Q: The target is a TetR family transcriptional regulator from Sediminispirochaeta.

Its sequence: MRKSKRDYADVDNRSRIIDAATELFIKQGAQDTSLSDIARSLSISKGTLYYYYSSKADLLFDVSESYMTRISNRLLEWAKNLKKPMPADEVVGKVLKELFSAENRGKLHLYLIYESITNNEMLKKRLISAYDQWLVMIKEGLSVLMNDTEKVTEYAELLLIMITGGIVHSTLGFGPQRIDGIMSLIFSGNPA

The starting binder: MKKEKKERAKEAYKIYRAALKEAKELLKKAKDDDDDDDDDKRAKARVYLAVAFIISYKIMYLSL

A: All structures and changes in binding described here are predictions, not measurements.

Q: What does the mutation F53Y do in the binder's second helix?

A: It comes out behind in the prediction. F53 nestles among target V95, I138, L159 and I163, while tyrosine keeps only I138 and L159. Its hydroxyl probably suits this oily pocket poorly.

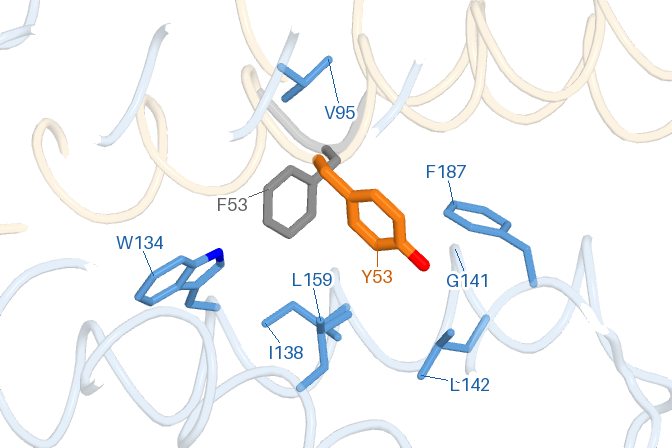
F53Y near target V95, I138 and L159, with the old side chain gray, the new one orange and target residues blue. Dashes in these pictures mark polar contacts in a single prediction; the discussion ignores those that don't recur across predictions.

Q: And Y16F, in the first helix?

A: The prediction is about level, so the parent sequence stays. Y16 lies against target M137 and hydrogen-bonds to its backbone and to E140. Phenylalanine gives up those bonds but rests on both residues, suggesting that the hydroxyl is dispensable.

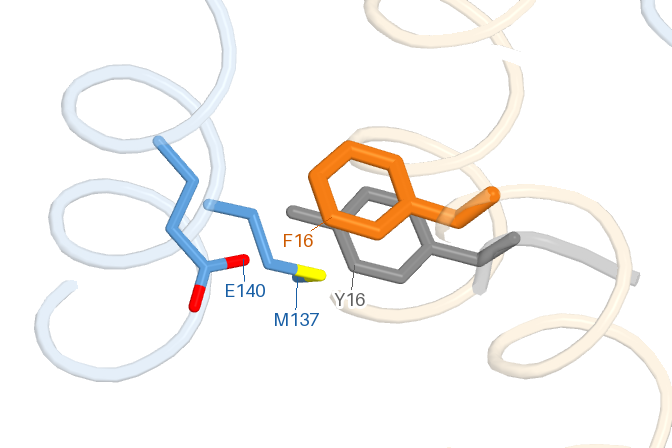
Y16F beside target M137 and E140.

Q: How does M60I fare, in the second helix?

A: This candidate comes out behind. M60 fits against target A130, Y131 and W134. Isoleucine loses Y131 and touches Q133 and M137 instead, so its shorter, branched shape may not reach where flexible methionine does.

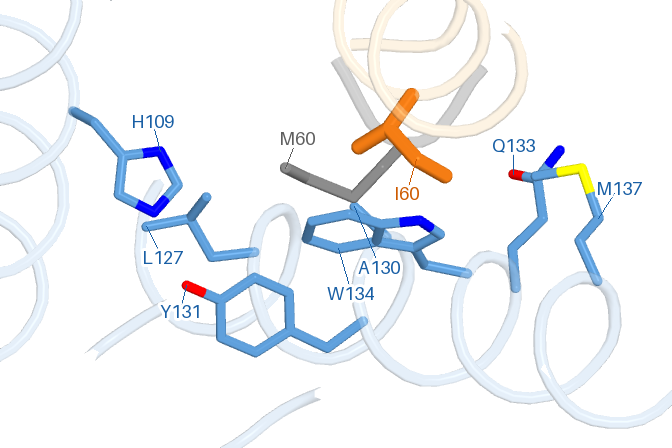
M60I with target A130, Y131, Q133, W134 and M137.

Q: What about S56W, a turn earlier?

A: It falls far behind in the prediction. The small serine hydrogen-bonds to target W134 and touches M137. With tryptophan, the binder has no reliable placement, plausibly because the large ring has no room.

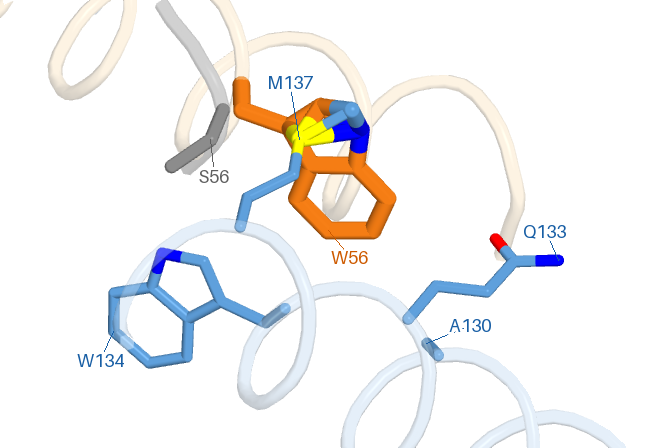
S56W near target W134 and M137.

Q: Next door, what happens with Y57L?

A: It comes out roughly even. Y57 contacts target M68, L99, R105, H109 and W134, with a hydrogen bond to R105. Leucine retains only M68 and W134, while binder F53 also reaches W134. That smaller hydrophobic patch apparently suffices.

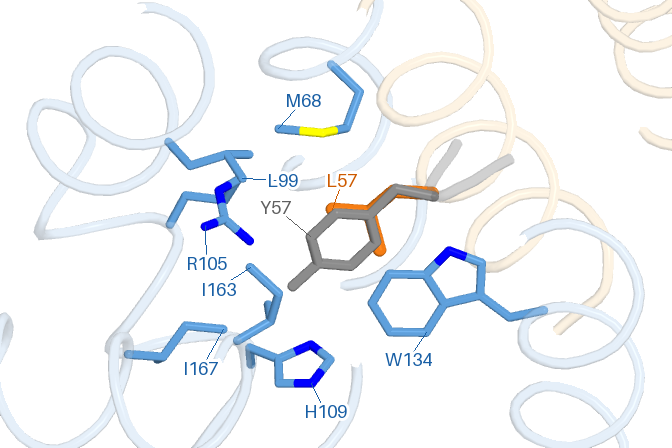
Y57L among target M68, L99, R105, H109 and W134.

Q: What does A50D do, on the same helix?

A: The prediction puts it far behind. Alanine only grazes target V91 and V95, yet aspartate leaves the complex without a dependable arrangement. Burying a negative charge beside these valines would probably be costly.

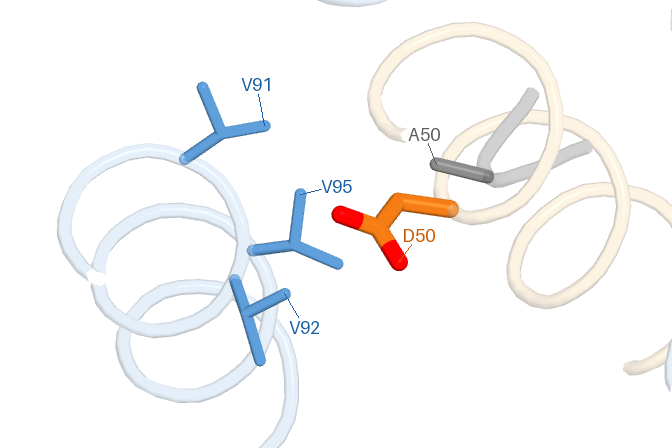
A50D near target V91 and V95.

Q: And R46F, one turn back?

A: It ends up level with the parent sequence. R46 lies on target A88 and V91 and hydrogen-bonds to the backbone of M86. Phenylalanine trades that bond for contact with L145, and binder Y48 gains target L76. Elsewhere, binder E4 loses its salt bridge to target R14, and the changes may cancel.

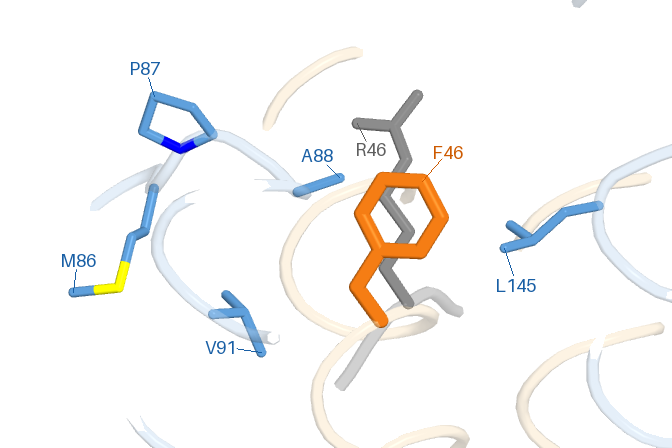
R46F with target M86, A88, V91 and L145.

Q: Back in the first helix, how does R8N do?

A: It comes out behind in the prediction. R8 forms salt bridges with target D62 and E65, whereas the shorter, neutral asparagine makes no lasting contact. This acidic patch seems to reward a long, positive side chain.

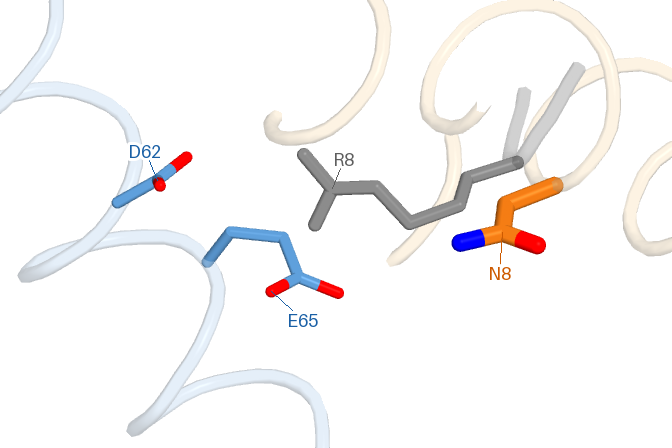
R8N near target D62 and E65.

Q: What about Y16V?

A: This candidate lands far behind. Tyrosine's contacts with target M137 and E140 give way to an uncertain complex. Since phenylalanine is tolerated here, the likely need is a broad ring, which valine cannot supply.

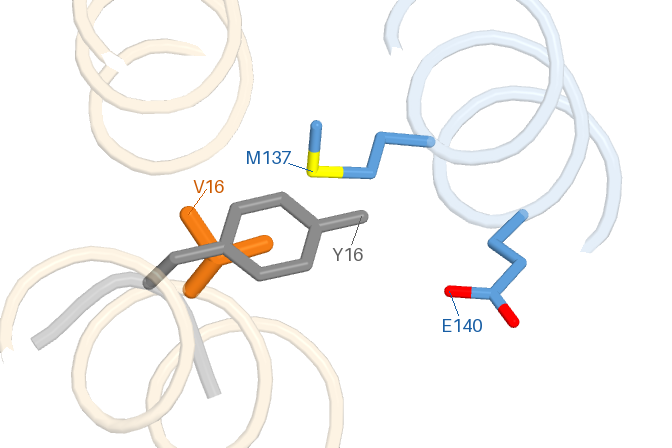
Y16V beside target M137 and E140.

Q: How does K58S compare, in the second helix?

A: The prediction is essentially unchanged. K58 runs along target E65, M68 and T69, making a salt bridge to E65 and a hydrogen bond to T69. Serine offers just a hydrogen bond to E65, so the positive charge appears optional.

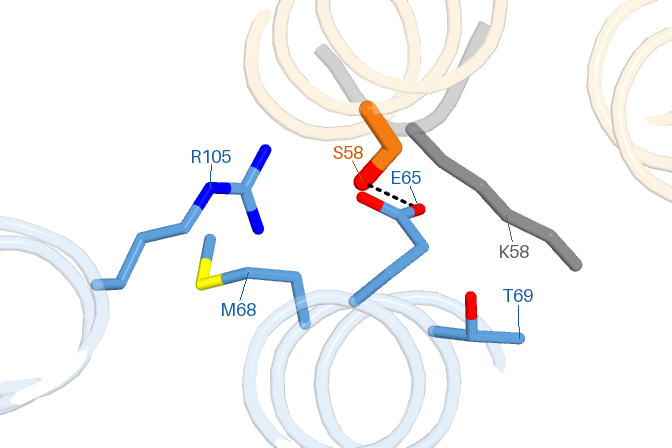
K58S with target E65, M68 and T69.

Q: And L62K, near the end of that helix?

A: It comes out far behind. L62 leans on target E65, and with lysine no trustworthy binding arrangement emerges. Lysine might seem a natural partner for glutamate, and the contacts do not explain the result.

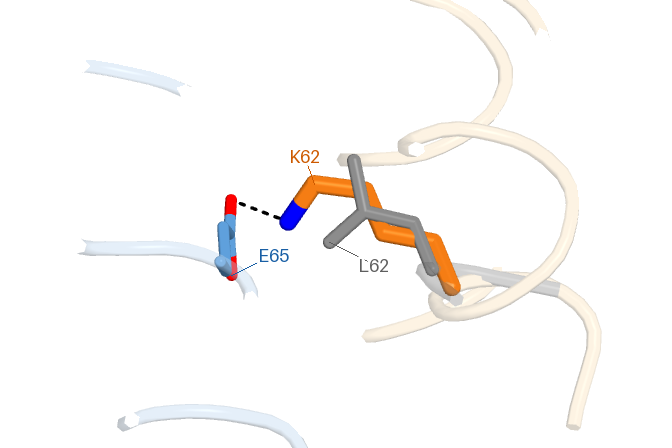
L62K beside target E65.

Q: What does R46L do?

A: It comes out ahead in the prediction and becomes the parent sequence. Leucine loses arginine's hydrogen bond to the target M86 backbone, keeps A88 and V91, and adds L145. Binder Y48 also gains target L76. Phenylalanine makes these same contacts without an advantage, so leucine's shape may fit better than a ring.

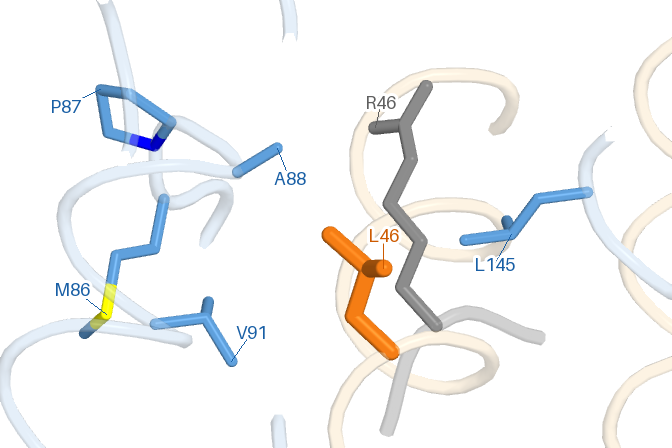
R46L with target M86, A88, V91 and L145.

Q: On that background, how does L20F fare in the first helix?

A: It drops far behind. L20 only brushes target E140, G141 and V144. Phenylalanine presses on E140, while binder K58 loses target M68 and binder Y61 loses its hydrogen bond to target H109. The extra bulk may shift the binder enough to disturb distant contacts.

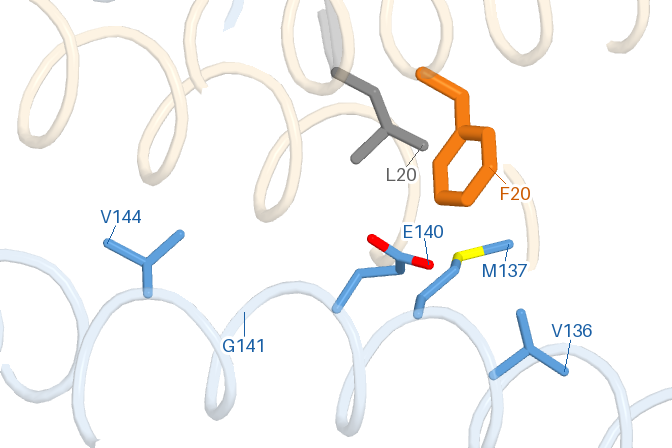
L20F near target E140, G141 and V144.

Q: What about V47A, in the second helix?

A: The prediction puts it ahead, and it joins R46L in the parent sequence. Valine touches target W78, A79 and V91, and alanine keeps W78 and A79. Binder Y13, Y16 and D40 gain target M137, E140 and K84, respectively, though other contacts lapse, including binder L46 with target L145. A smaller side chain may let the helices settle more comfortably.

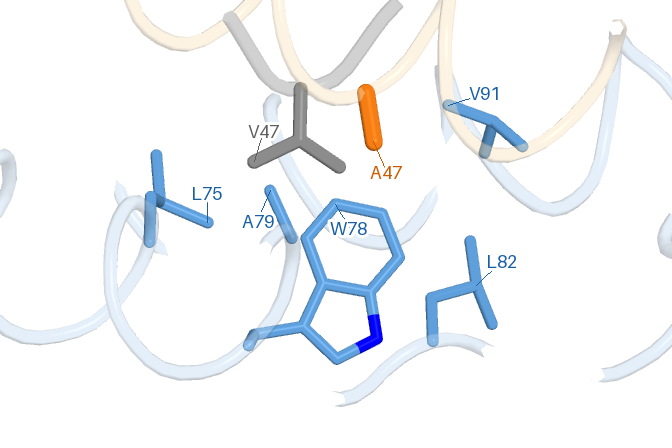
V47A with target W78, A79 and V91.

Q: How does K58F do?

A: It comes out far behind in the prediction. Phenylalanine sits on target M68 and S72, abandoning lysine's bonds to E65 and T69. The salt bridges from binder E4 and R8 to target R14 and D62 also disappear. Serine is tolerated here, so lost charge alone is an unlikely cause. A bulky ring with no polar group probably fits badly.

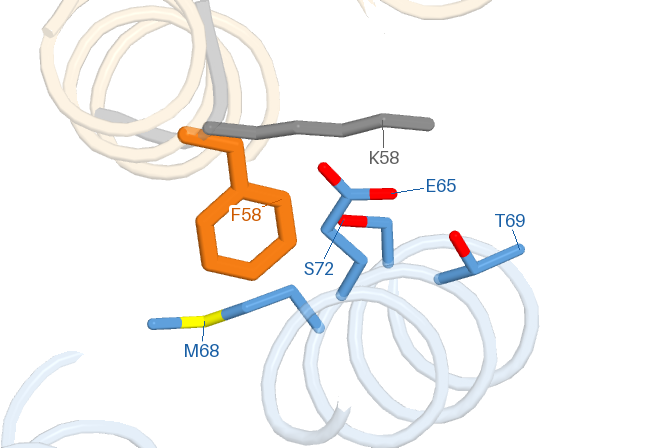
K58F among target E65, M68, T69 and S72.

Q: And L64A, at the binder's tail?

A: This candidate comes out ahead and is carried forward. Leucine contacts target F61, R126, L127 and A130, while alanine keeps only F61 and the backbone hydrogen bond to R126. Binder Y61 now reaches target F61, and binder E4 lies against target R14. Trimming the tail may let nearby residues sit closer.

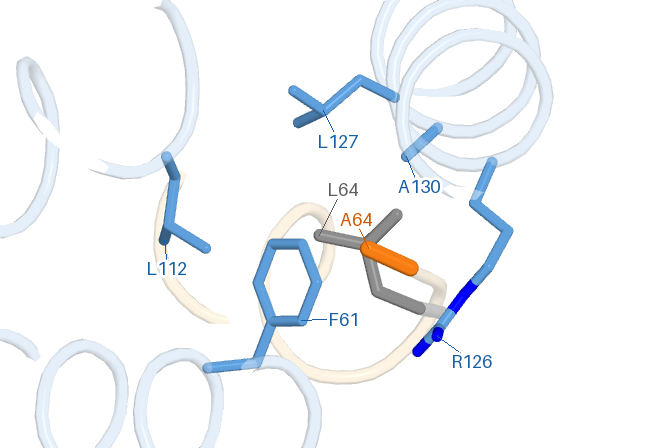
L64A near target F61, R126, L127 and A130.

Q: What does A43S do, early in the second helix?

A: It comes out about even in the prediction, and alanine stays. A43 touches target M86. Serine adds P85 and a hydrogen bond to the M86 backbone, but that bond may merely replace one with water.

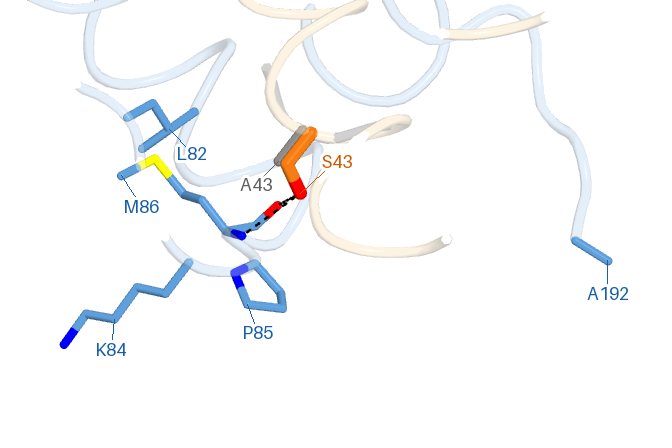
A43S beside target P85 and M86.

Q: Which design is best overall?

A: The one carrying R46L, V47A and L64A, which comes out far ahead of the start in the prediction, with a confidently modelled interface.

Its sequence: MKKEKKERAKEAYKIYRAALKEAKELLKKAKDDDDDDDDDKRAKALAYLAVAFIISYKIMYLSA

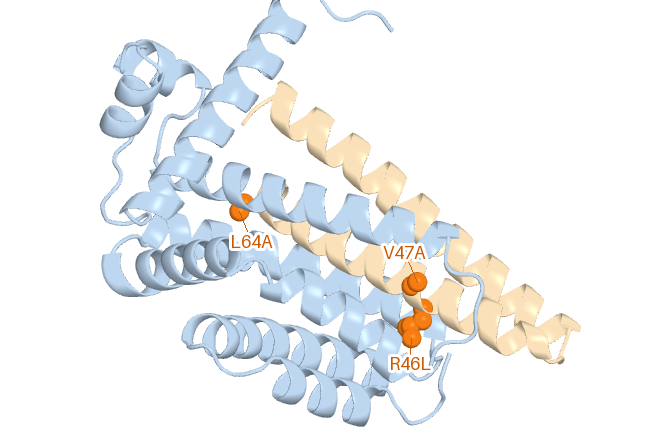
The whole final complex, with the target pale blue, the binder pale orange and side chains that differ from the start as orange spheres.

Q: What does this target want from a binder?

A: The predictions favor a second helix with a closely fitted, mostly hydrophobic face. On the binder, that means leucine at 46 against target A88 and V91, phenylalanine at 53 by target I138, L159 and I163, and methionine at 60 by target Y131 and W134. Binder V51 and I54, never varied, extend this face along target L75. Leucine is preferred to lysine at 62, and position 57 accepts tyrosine or leucine.

Small residues are favored between and beyond these anchors, with alanine at binder positions 47, 50 and 64 and serine at 56. The first helix does best with an aromatic ring at 16 over target M137 and arginine at 8 facing target D62 and E65. Position 58 accepts lysine or serine, both able to bond with target E65.

The predictions argue against a negative charge at 50, a hydroxyl on the ring at 53, short branched residues at 16 or 60, and bulky rings at 20, 56 or 58.